# Tuning an antibody interface against a PqqD family protein

The starting design is an antibody Fv that sits against a mostly helical, acidic face of a PqqD family protein from Actinomycetes.

Target: MTPDSVPVPRLDVRFRNIRGQVLIARGEDALELTEAAAFVFRRIDGTRTVRRIGEELAAEYGIGADEAVTDAGDVLTHLAEAGFIGVEAPSS

Starting design: VH: QVELVQSGAEVKKPGESLKISCKGSGYNFKLATIGWVRQAPGKGLEWMGIIRLKRDRTRYSPSFQGQVTISADKSISTAYLQWSSLKASDTAMYYCARSDPLAPFLIYDYWGQGTLVTVSS VL: DIALTQPASVSGSPGQSITISCTGTSSVLGNKNLVSWYQQHPGKAPKLMIYEVSKRPSGVSNRFSGSKSGNTASLTISGLQAEDEADYYCSSLTGDTNNLVFGGGTKLTVL

Co-folded model of the target and the binder:
């Protein structure tokens, strides 16, 4: 994903918060997220760009924005490759 | 089971080159960030730099920029730390450590066993 | 250059609580919420004990807790045990590049 990409939530993914541990599940597949990755996941709404999510991550954790955008992009790419999120299709 | 296995101890002379390795298993190696940490005998931990394997991008601590090369071979799940010309002051334990892509902030949850490098005449 | 300052040593008796401090600037600690703590026994690799200021990885005892106030992060070990005797390092991210920095380390002695 690039900073201008827009990640999209999937309707068949369930979010669970069990004793401060965040799990996301799709069918029989499940993935545990760190607090920072969970923050990124919760920002996916089909309208926020990767850049915006990264900037929000930077503000939340008090870190440099350029590297936070890179970090958010890597988390989102992993989630997309694992099938837990989508990416907005290019305009046709 | 996540595991990082480093190459064995090295005894070298000043001016020699060296390349040490860190092989990962039990996770998708190409999605992680691998960091290198130096610990001189009896001293503290020093962060040397990282490679972001998905992007093939390195970043170095200012103290180590130009002093070492960090690289990787994703086909064999291995990261490397390399010197072109060793100095006696390079004598130290060298650790590799992993930051999972779902732990984006250089949180080192798994560490290699260390590689002792001794540089003496 | 040292961006994170730790006491060189601390000591405590079995069963006591002890606190190890880690002090930096606003740019390294005050405005950062990504402090980690690592435990290192002699001859062993470091082990992650605390991340994101106060979170414990799976398998780490709840006797270990972390906090941050202003420019100081703290690791607190309650119910001190002999196996807690080790070196402890804090870490944070520096400046705009988010390079990692370790504190100088603290040797914990259990008396």
């Amino acid at each position: 994903m690039t900073p201008d990409s827009v990640p999209v939530p999937r309707l068949d993914v369930r979010f669970r918060n069990i004793r401060g541990q965040v799990l996301i599940a799709r069918g029989e597949d499940a993935l545990e997220l760190t607090e920072a990755a969970a923050f990124v996941f919760r920002r996916i709404d089909g309208t926020r760009t990767v850049r915006r999510i990264g900037e929000e991550l930077a503000a939340e954790y008090g870190i440099g924005a350029d590297e936070a955008v890179t970090d958010a992009g890597d988390v989102l790419t992993h989630l997309a490759e694992a099938g837990f999120i989508g990416v907005e299709a290019p305009s046709s | 089971q996540v595991e990082l296995v480093q190459s064995g101890a090295e005894v070298k002379k000043p001016g020699e080159s060296l390349k040490i390795s860190c092989k990962g298993s039990g996770y998708n190696f190409k999605l992680a960030t691998i960091g290198w940490v130096r610990q001189a005998p009896g001293k503290g931990l020093e962060w040397m730099g990282i490679i972001r394997l998905k992007r093939d991008r390195t970043r170095y601590s200012p103290s180590f920029q130009g002093q070492v090369t960090i690289s990787a071979d994703k086909s064999i799940s291995t990261a490397y730390l390399q010197w072109s010309s060793l100095k006696a002051s390079d004598t130290a334990m060298y650790y590799c450590a992993r930051s999972d892509p779902l732990a984006p902030f250089l949180i080192y949850d798994y560490w290699g066993q260390g590689t002792l490098v001794t540089v003496s005449s | 250059d040292i961006a994170l300052t730790q006491p060189a040593s601390v000591s405590g008796s079995p069963g006591q609580s002890i606190t190890i401090s880690c002090t930096g600037t606003s740019s390294v600690l005050g405005n950062k919420n990504l402090v980690s703590w690592y435990q290192q026994h002699p001859g062993k690799a470091p082990k992650l004990m605390i991340y994101e200021v106060s979170k414990r990885p799976s398998g780490v005892s709840n006797r270990f807790s972390g906090s941050k106030s202003g420019n100081t992060a703290s690791l607190t070990i309650s119910g001190l045990q002999a196996e807690d005797e080790a070196d402890y390092y804090c870490s944070s991210l520096t400046g705009d590049t988010n390079n990692l920095v370790f504190g100088g380390g603290t040797k914990l002695t259990v008396l």

Basic residues in VH CDR-H2 pair with target Glu67, Asp71, Asp74 and Glu81. VH CDR-H3 covers the hydrophobic surface alongside, while the VL loops meet the target around Glu35 and Tyr61. Numbering is sequential along each chain.

Every structure and binding outcome here is computed, not measured. Each variant is built on the best design so far, called the template, and compared with it.

## 1. VL Glu52Lys

VL Glu52 rests against target Glu35 and hydrogen-bonds to the backbone of target Ala36. What does reversing its charge do?

Result: A large predicted loss, with no reliable binding pose. Lysine may be too long to fit here, despite the nearby acid.

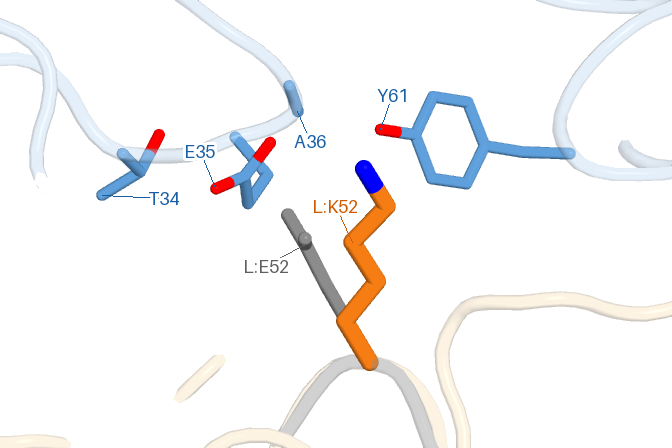
VL Glu52Lys overlaid on the template's pose, with the old side chain gray, the new one orange, and target residues, including Glu35 and Ala36, blue. Each close-up shows one of several predicted models, with close polar atoms joined by dashes; the description keeps to bonds found in a majority of the models.

## 2. VH Arg59Met and VL Leu34Lys/Gly95Tyr

VH Arg59 pairs with target Glu67, VL Leu34 touches target Tyr61 and Ile63, and VL Gly95 grazes target Gly64. How do methionine, lysine and tyrosine fare?

Result: The predicted loss is large, and the antibody cannot be placed with confidence. A missing salt bridge, charge on a hydrophobic patch or crowding could each contribute.

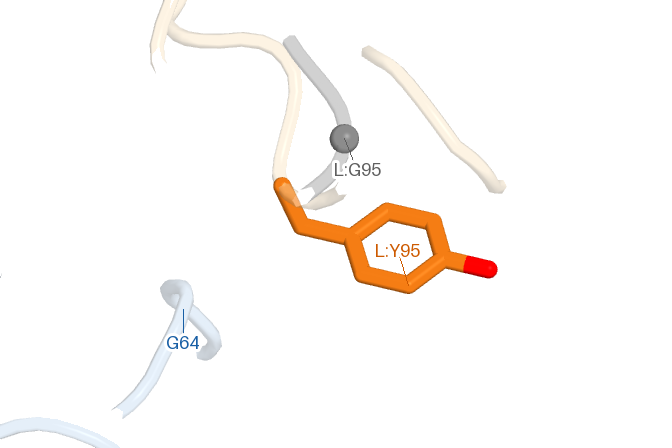
VL Gly95Tyr overlaid on the template's pose near target Gly64.

## 3. VH Arg52Tyr/Arg55Gln

VH Arg52 forms salt bridges with target Glu67, Asp71 and Asp74, the last shared with VH Arg55. What if both become neutral?

Result: Little predicted change. Tyrosine hydrogen-bonds to target Glu67 and glutamine to target Asp74, while VL Lys55 gains a salt bridge to target Glu35. Together these may offset the lost charge pairs.

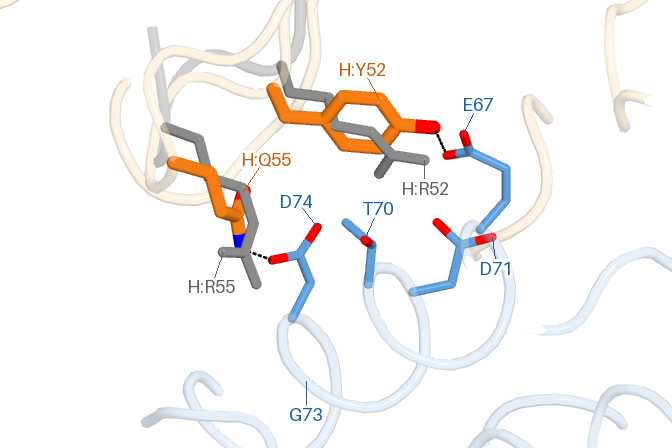
VH Arg52Tyr/Arg55Gln with target Glu67, Asp71 and Asp74.

## 4. VH Leu102His and VL Glu52Ile

VH Leu102 nestles against target Leu31, Leu33 and His78, and VL Glu52 meets target Glu35 and Ala36. What happens with histidine and isoleucine?

Result: A large predicted loss leaves no dependable pose. Polar histidine may suit its hydrophobic surroundings poorly, or branched isoleucine may crowd the target backbone.

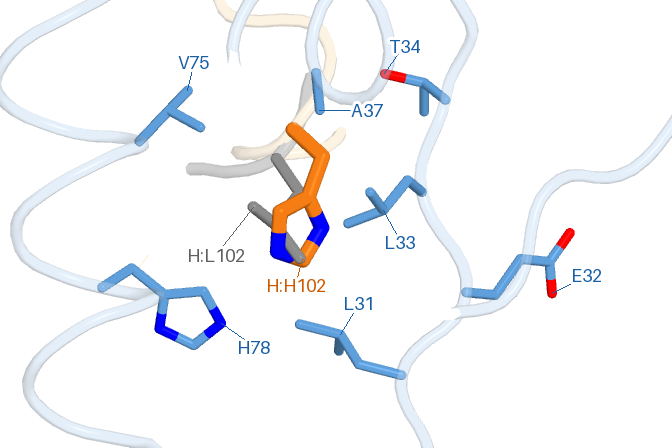
VH Leu102His with target Leu31, Leu33 and His78.

## 5. VH Arg55Val/Ala103Ser

VH Arg55 contacts target Thr70 and Asp74, while VH Ala103 brushes target Thr34. How do valine and serine compare?

Result: The prediction holds level. Valine makes no lasting contact, and serine stays marginal. The arginine's salt bridge seems dispensable, perhaps because VH Arg52 also reaches target Asp74.

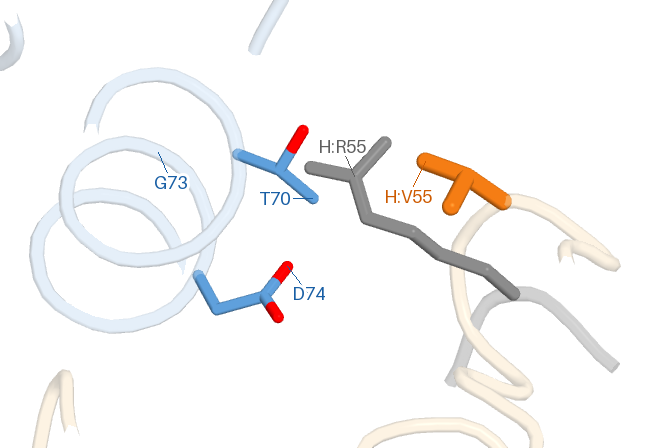
VH Arg55Val with target Thr70, Gly73 and Asp74.

## 6. VH Arg52Lys/Lys54Arg

VH Arg52 spans the target's acidic cluster, and VH Lys54 reaches target Thr77 and Glu81. What if they trade side chains?

Result: A predicted gain makes this the template. VH Lys52 keeps only target Asp71, while VH Arg54 retains its predecessor's partners. Elsewhere, VH Pro104 gains target Ala37 and VL Lys55 pairs with target Glu35. The contacts at the mutated positions do not explain the gain.

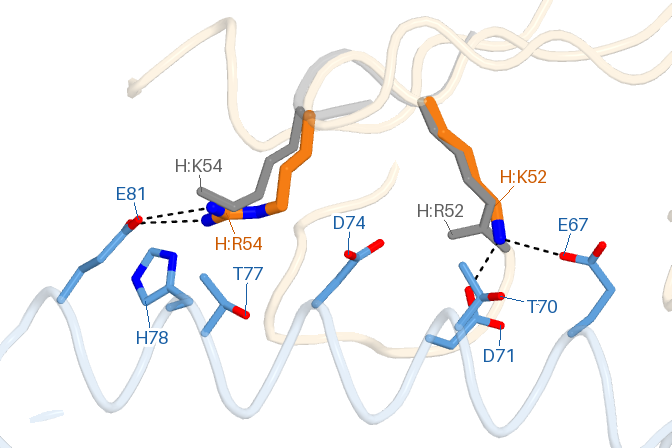
VH Arg52Lys/Lys54Arg with target Asp71, Thr77 and Glu81.

## 7. VH Lys52Arg/Arg55Ser and VL Glu52Ala

VH Lys52 pairs with target Asp71 and VH Arg55 with target Asp74. VL Glu52 hydrogen-bonds to the target backbone at Glu35 and Ala36. What follows from restoring the first to arginine and shrinking the others?

Result: The predicted gain is large, and all three mutations carry forward. VH Arg52 again bridges target Glu67, Asp71 and Asp74, while serine and alanine make no stable contact. Broader charge pairing and less repulsion near target Glu35 may both help.

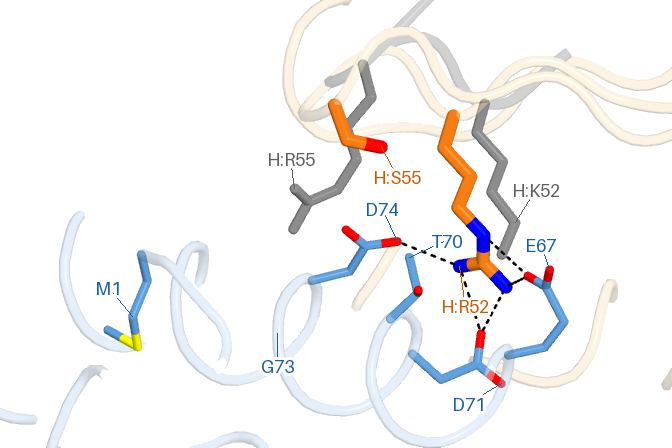
VH Lys52Arg/Arg55Ser with target Glu67, Asp71 and Asp74.

## 8. VH Pro104Lys and VL Thr97Ile

VH Pro104 sits among target Ala36, Asp71 and Val75, and VL Thr97 skims target Glu67. What do lysine and isoleucine bring?

Result: They bring a large predicted loss and an uncertain pose. Replacing the compact, rigid proline seems the likelier cause, though it is not tested alone.

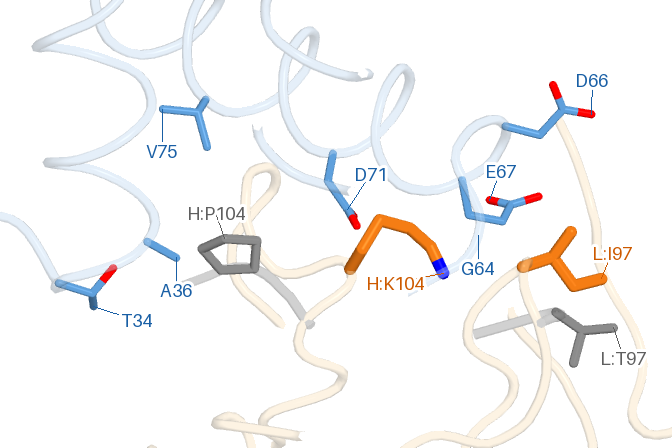
VH Pro104Lys and VL Thr97Ile overlaid on the template's pose near target Ala36, Glu67 and Asp71.

## 9. VH Leu102Asn

VH Leu102 now touches target Leu31, Leu33, His78 and Leu79. How does a polar side chain of similar size behave?

Result: This mutation alone gives a large predicted loss. Asparagine keeps the backbone hydrogen bond to target Thr34 and bonds to target His78, but the hydrophobic contacts vanish. Polar bonding apparently cannot replace them.

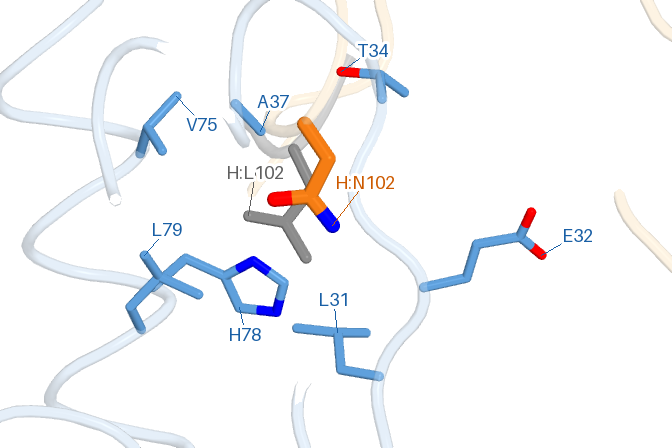
VH Leu102Asn with target Leu31, His78 and Leu79.

## 10. VL Lys32Met/Asn33Arg

VL Lys32 pairs with target Glu60 and touches target Tyr61, while VL Asn33 hydrogen-bonds to target Glu35. What if the positive charge moves one position along?

Result: The predicted effect is neutral. Methionine disengages and arginine takes over target Glu60 and Tyr61, probably an even exchange.

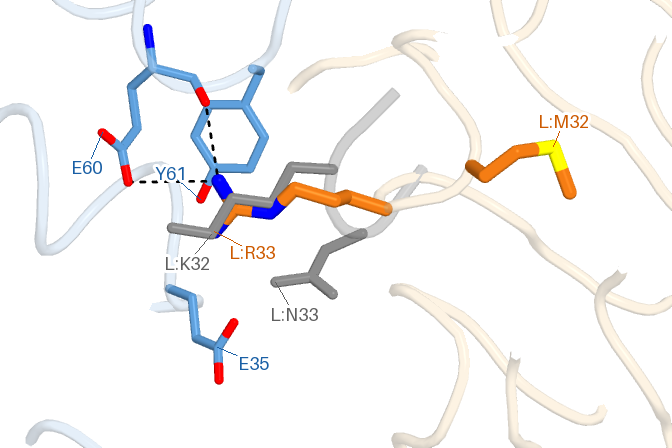
VL Lys32Met/Asn33Arg with target Glu35, Glu60 and Tyr61.

## 11. VH Ser55Val

VH Ser55 has no consistent partner on the target. Does valine make a difference?

Result: The variant shows a predicted gain and becomes the template. Valine rests on target Thr70, VH Leu102 adds target Val75, and VH Phe105 adds target Asp71. A small nonpolar contact may settle the loops. Valine lacks that contact in variant 5, so its value seems to depend on context.

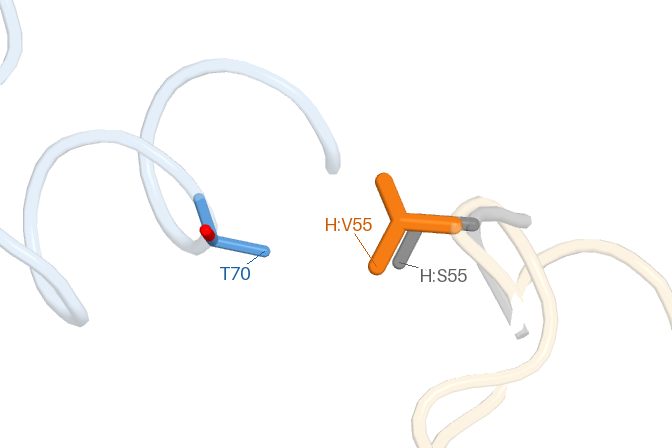
VH Ser55Val beside target Thr70.

## 12. VL Asn33Asp/Asp96Asn/Asn98Phe

VL Asn33 now lacks a stable contact, and VL Asp96 grazes target Gly64. VL Asn98 hydrogen-bonds to that glycine's backbone and touches target Glu67. What does changing all three do?

Result: A predicted loss. Phenylalanine lies against target Ile63, Glu67 and Asp71, and the other two add nothing. The wider contact may not repay the lost hydrogen bond.

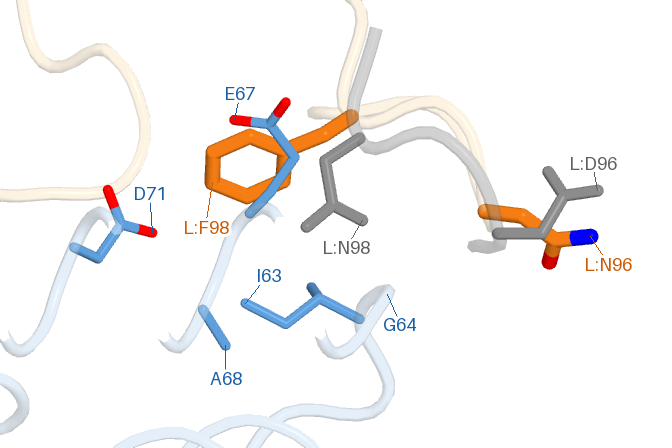
VL Asp96Asn/Asn98Phe with target Ile63, Gly64 and Glu67.

## 13. VH Leu102Ile/Phe105Gln and VL Asp96Tyr

VH Leu102 contacts target Leu31, Val75, His78 and Leu79. VH Phe105 meets target Ala36, Leu57, Tyr61, Ile63 and Asp71, and VL Asp96 brushes target Gly64. How do isoleucine, glutamine and tyrosine compare?

Result: A large loss is predicted. Isoleucine keeps only target His78, glutamine holds nothing steadily, and tyrosine stays peripheral. Losing hydrophobic contact at both VH positions is the probable reason.

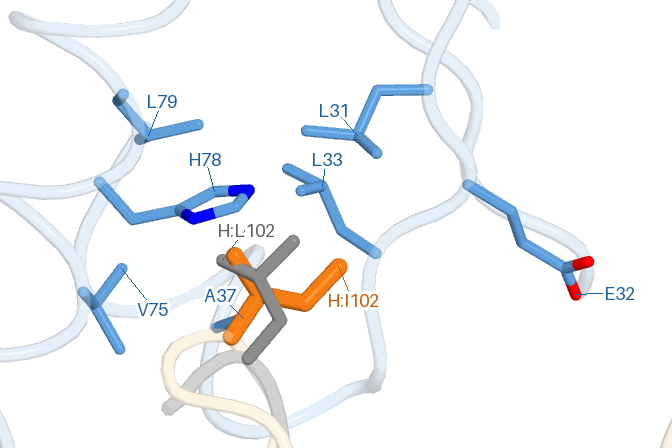
VH Leu102Ile with target Leu31, Val75, His78 and Leu79.

## 14. VH Arg59Trp/Phe105Met and VL Asn98Phe

VH Arg59 pairs with target Glu67, VH Phe105 covers the patch around target Tyr61, and VL Asn98 bonds to target Gly64. What if each receives a different hydrophobic residue?

Result: The combination gives a large predicted loss. Methionine retains target Leu57, Tyr61 and Ile63, but not Ala36 or Asp71. Tryptophan only grazes target Glu67, which the new phenylalanine also touches. Lost polar bonds and reduced packing may add up.

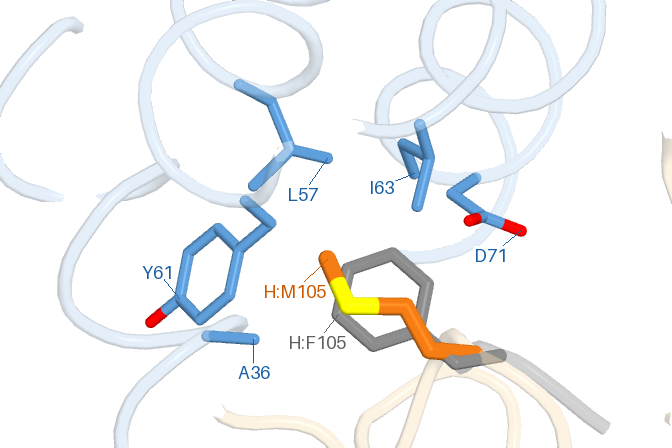
VH Phe105Met with target Leu57, Tyr61 and Ile63.

## 15. VH Ala32Ser/Ala103Ser

VH Ala32 has no regular target partner, and VH Ala103 skims target Thr34. What does a hydroxyl on each do?

Result: Essentially no predicted change. Neither serine finds a new partner on the target, which may explain the tie.

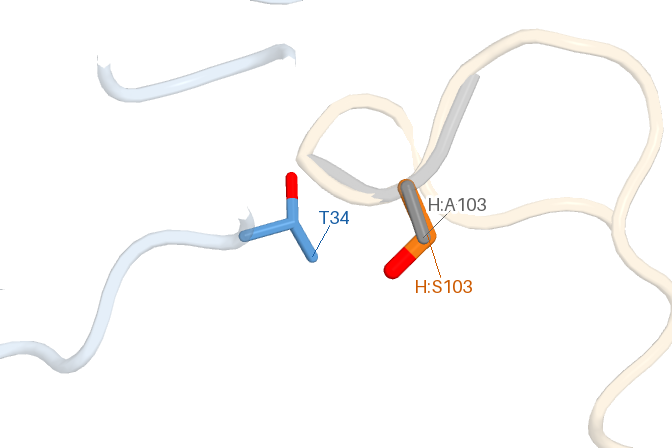
VH Ala103Ser beside target Thr34.

## 16. VH Leu31Gly/Arg54Lys

VH Leu31 touches target His78. VH Arg54 now pairs with target Asp74, lies along target Gly73 and Thr77, and hydrogen-bonds to the target backbone at Met1 and Thr70. How do glycine and lysine fare?

Result: The prediction shows a loss. Glycine loses touch with the target, and lysine contacts only target Thr77 and Glu81. Either leucine's packing or arginine's broader hydrogen bonding may be missed.

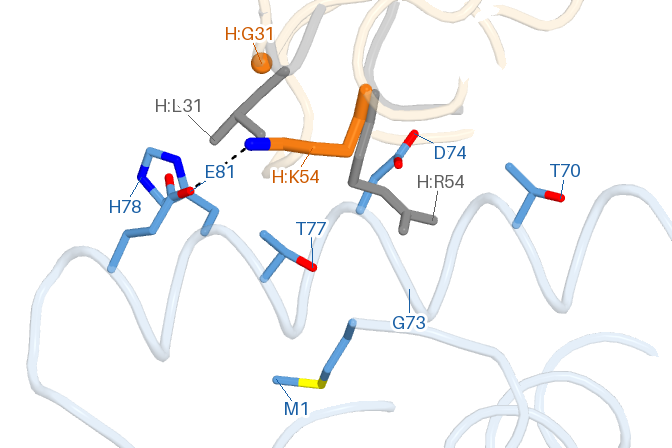
VH Leu31Gly/Arg54Lys with target Asp74, Thr77, His78 and Glu81.

## 17. VH Pro104Val and VL Leu34Ile/Asn98Pro

VH Pro104 meets target Ala36, Asp71 and Val75, VL Leu34 touches target Tyr61, and VL Asn98 bonds to target Gly64. What happens with valine, isoleucine and proline?

Result: A predicted loss follows. Valine trades target Val75 for Ala37, isoleucine keeps target Tyr61, and proline touches target Ile63 and Glu67 without the hydrogen bond. Altered loop shapes may be responsible.

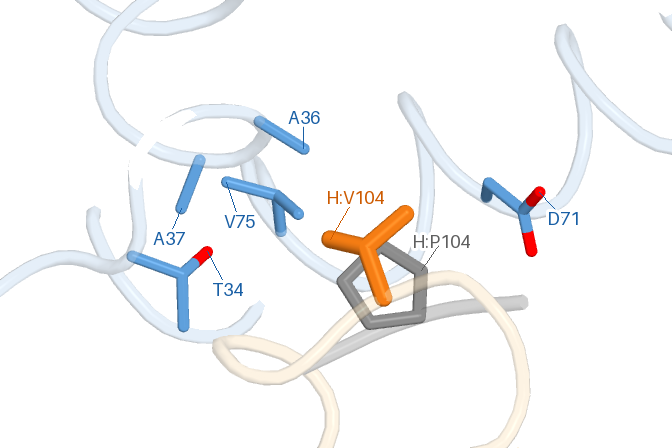
VH Pro104Val with target Ala36, Ala37, Asp71 and Val75.

## 18. VH Ala103Tyr and VL Lys55Arg/Leu93Ile

VH Ala103 brushes target Thr34, VL Lys55 pairs with target Glu35, and VL Leu93 has no lasting target contact. What do tyrosine, arginine and isoleucine change?

Result: The variant is predicted to match the template. Tyrosine leans on target Thr34, arginine switches to the backbone of target Gly20, and isoleucine stays unengaged. The new contacts may balance the lost salt bridge.

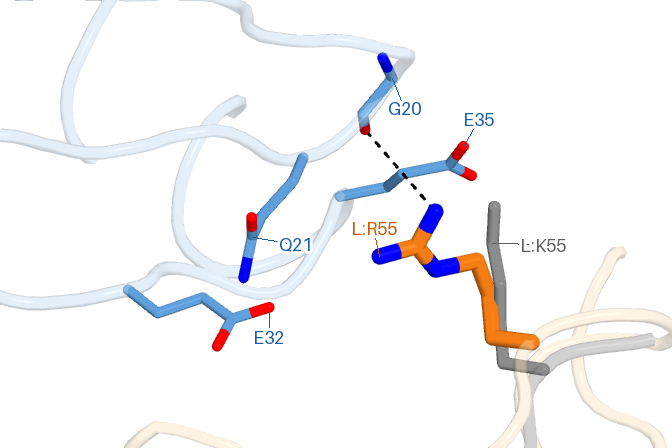
VL Lys55Arg with target Gly20 and Glu35.

## The best design

Variant 11 ranks highest, with a large predicted gain over the start. It carries VH Lys54Arg/Arg55Val and VL Glu52Ala, and its interface is modelled with confidence.

Final design: VH: QVELVQSGAEVKKPGESLKISCKGSGYNFKLATIGWVRQAPGKGLEWMGIIRLRVDRTRYSPSFQGQVTISADKSISTAYLQWSSLKASDTAMYYCARSDPLAPFLIYDYWGQGTLVTVSS VL: DIALTQPASVSGSPGQSITISCTGTSSVLGNKNLVSWYQQHPGKAPKLMIYAVSKRPSGVSNRFSGSKSGNTASLTISGLQAEDEADYYCSSLTGDTNNLVFGGGTKLTVL

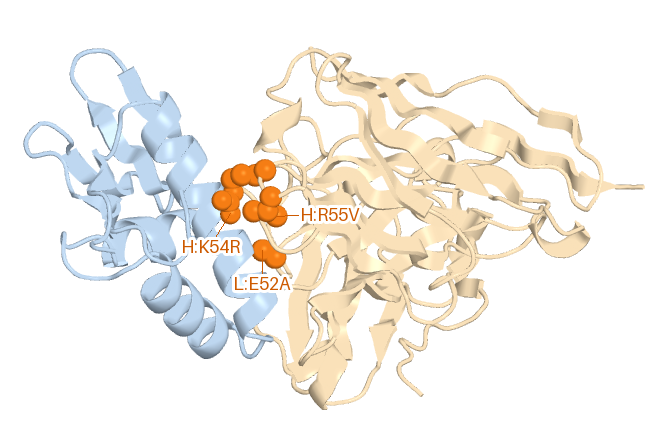
The final complex, with the target pale blue, the binder pale orange, and side chains that differ from the start as orange spheres.

## What this target wants

The predictions favor a hydrophobic core of VH Leu102, Pro104 and Phe105. The evidence is clearest for leucine, where a polar replacement alone causes a large predicted loss. Support for the rigid proline and aromatic phenylalanine comes from combined mutations.

Along the target's acidic helix, they favor arginine at VH 52, 54, 57 and 59, although VH 57 is untested and a variant with tyrosine at VH 52 holds level. Valine is preferred to serine at VH 55, beside target Thr70.

In VL, the favored design has a small, neutral Ala52 and a basic Lys55 near target Glu35, a nonpolar Leu34 against target Tyr61, and Gly95 and Asn98 hydrogen-bonding to the backbone of target Gly64.

The predictions argue against polar or charged residues in the hydrophobic core and against lysine at VL 52. More tentatively, they disfavor phenylalanine or proline at VL 98. VH 103 and VL 32 appear more tolerant of change.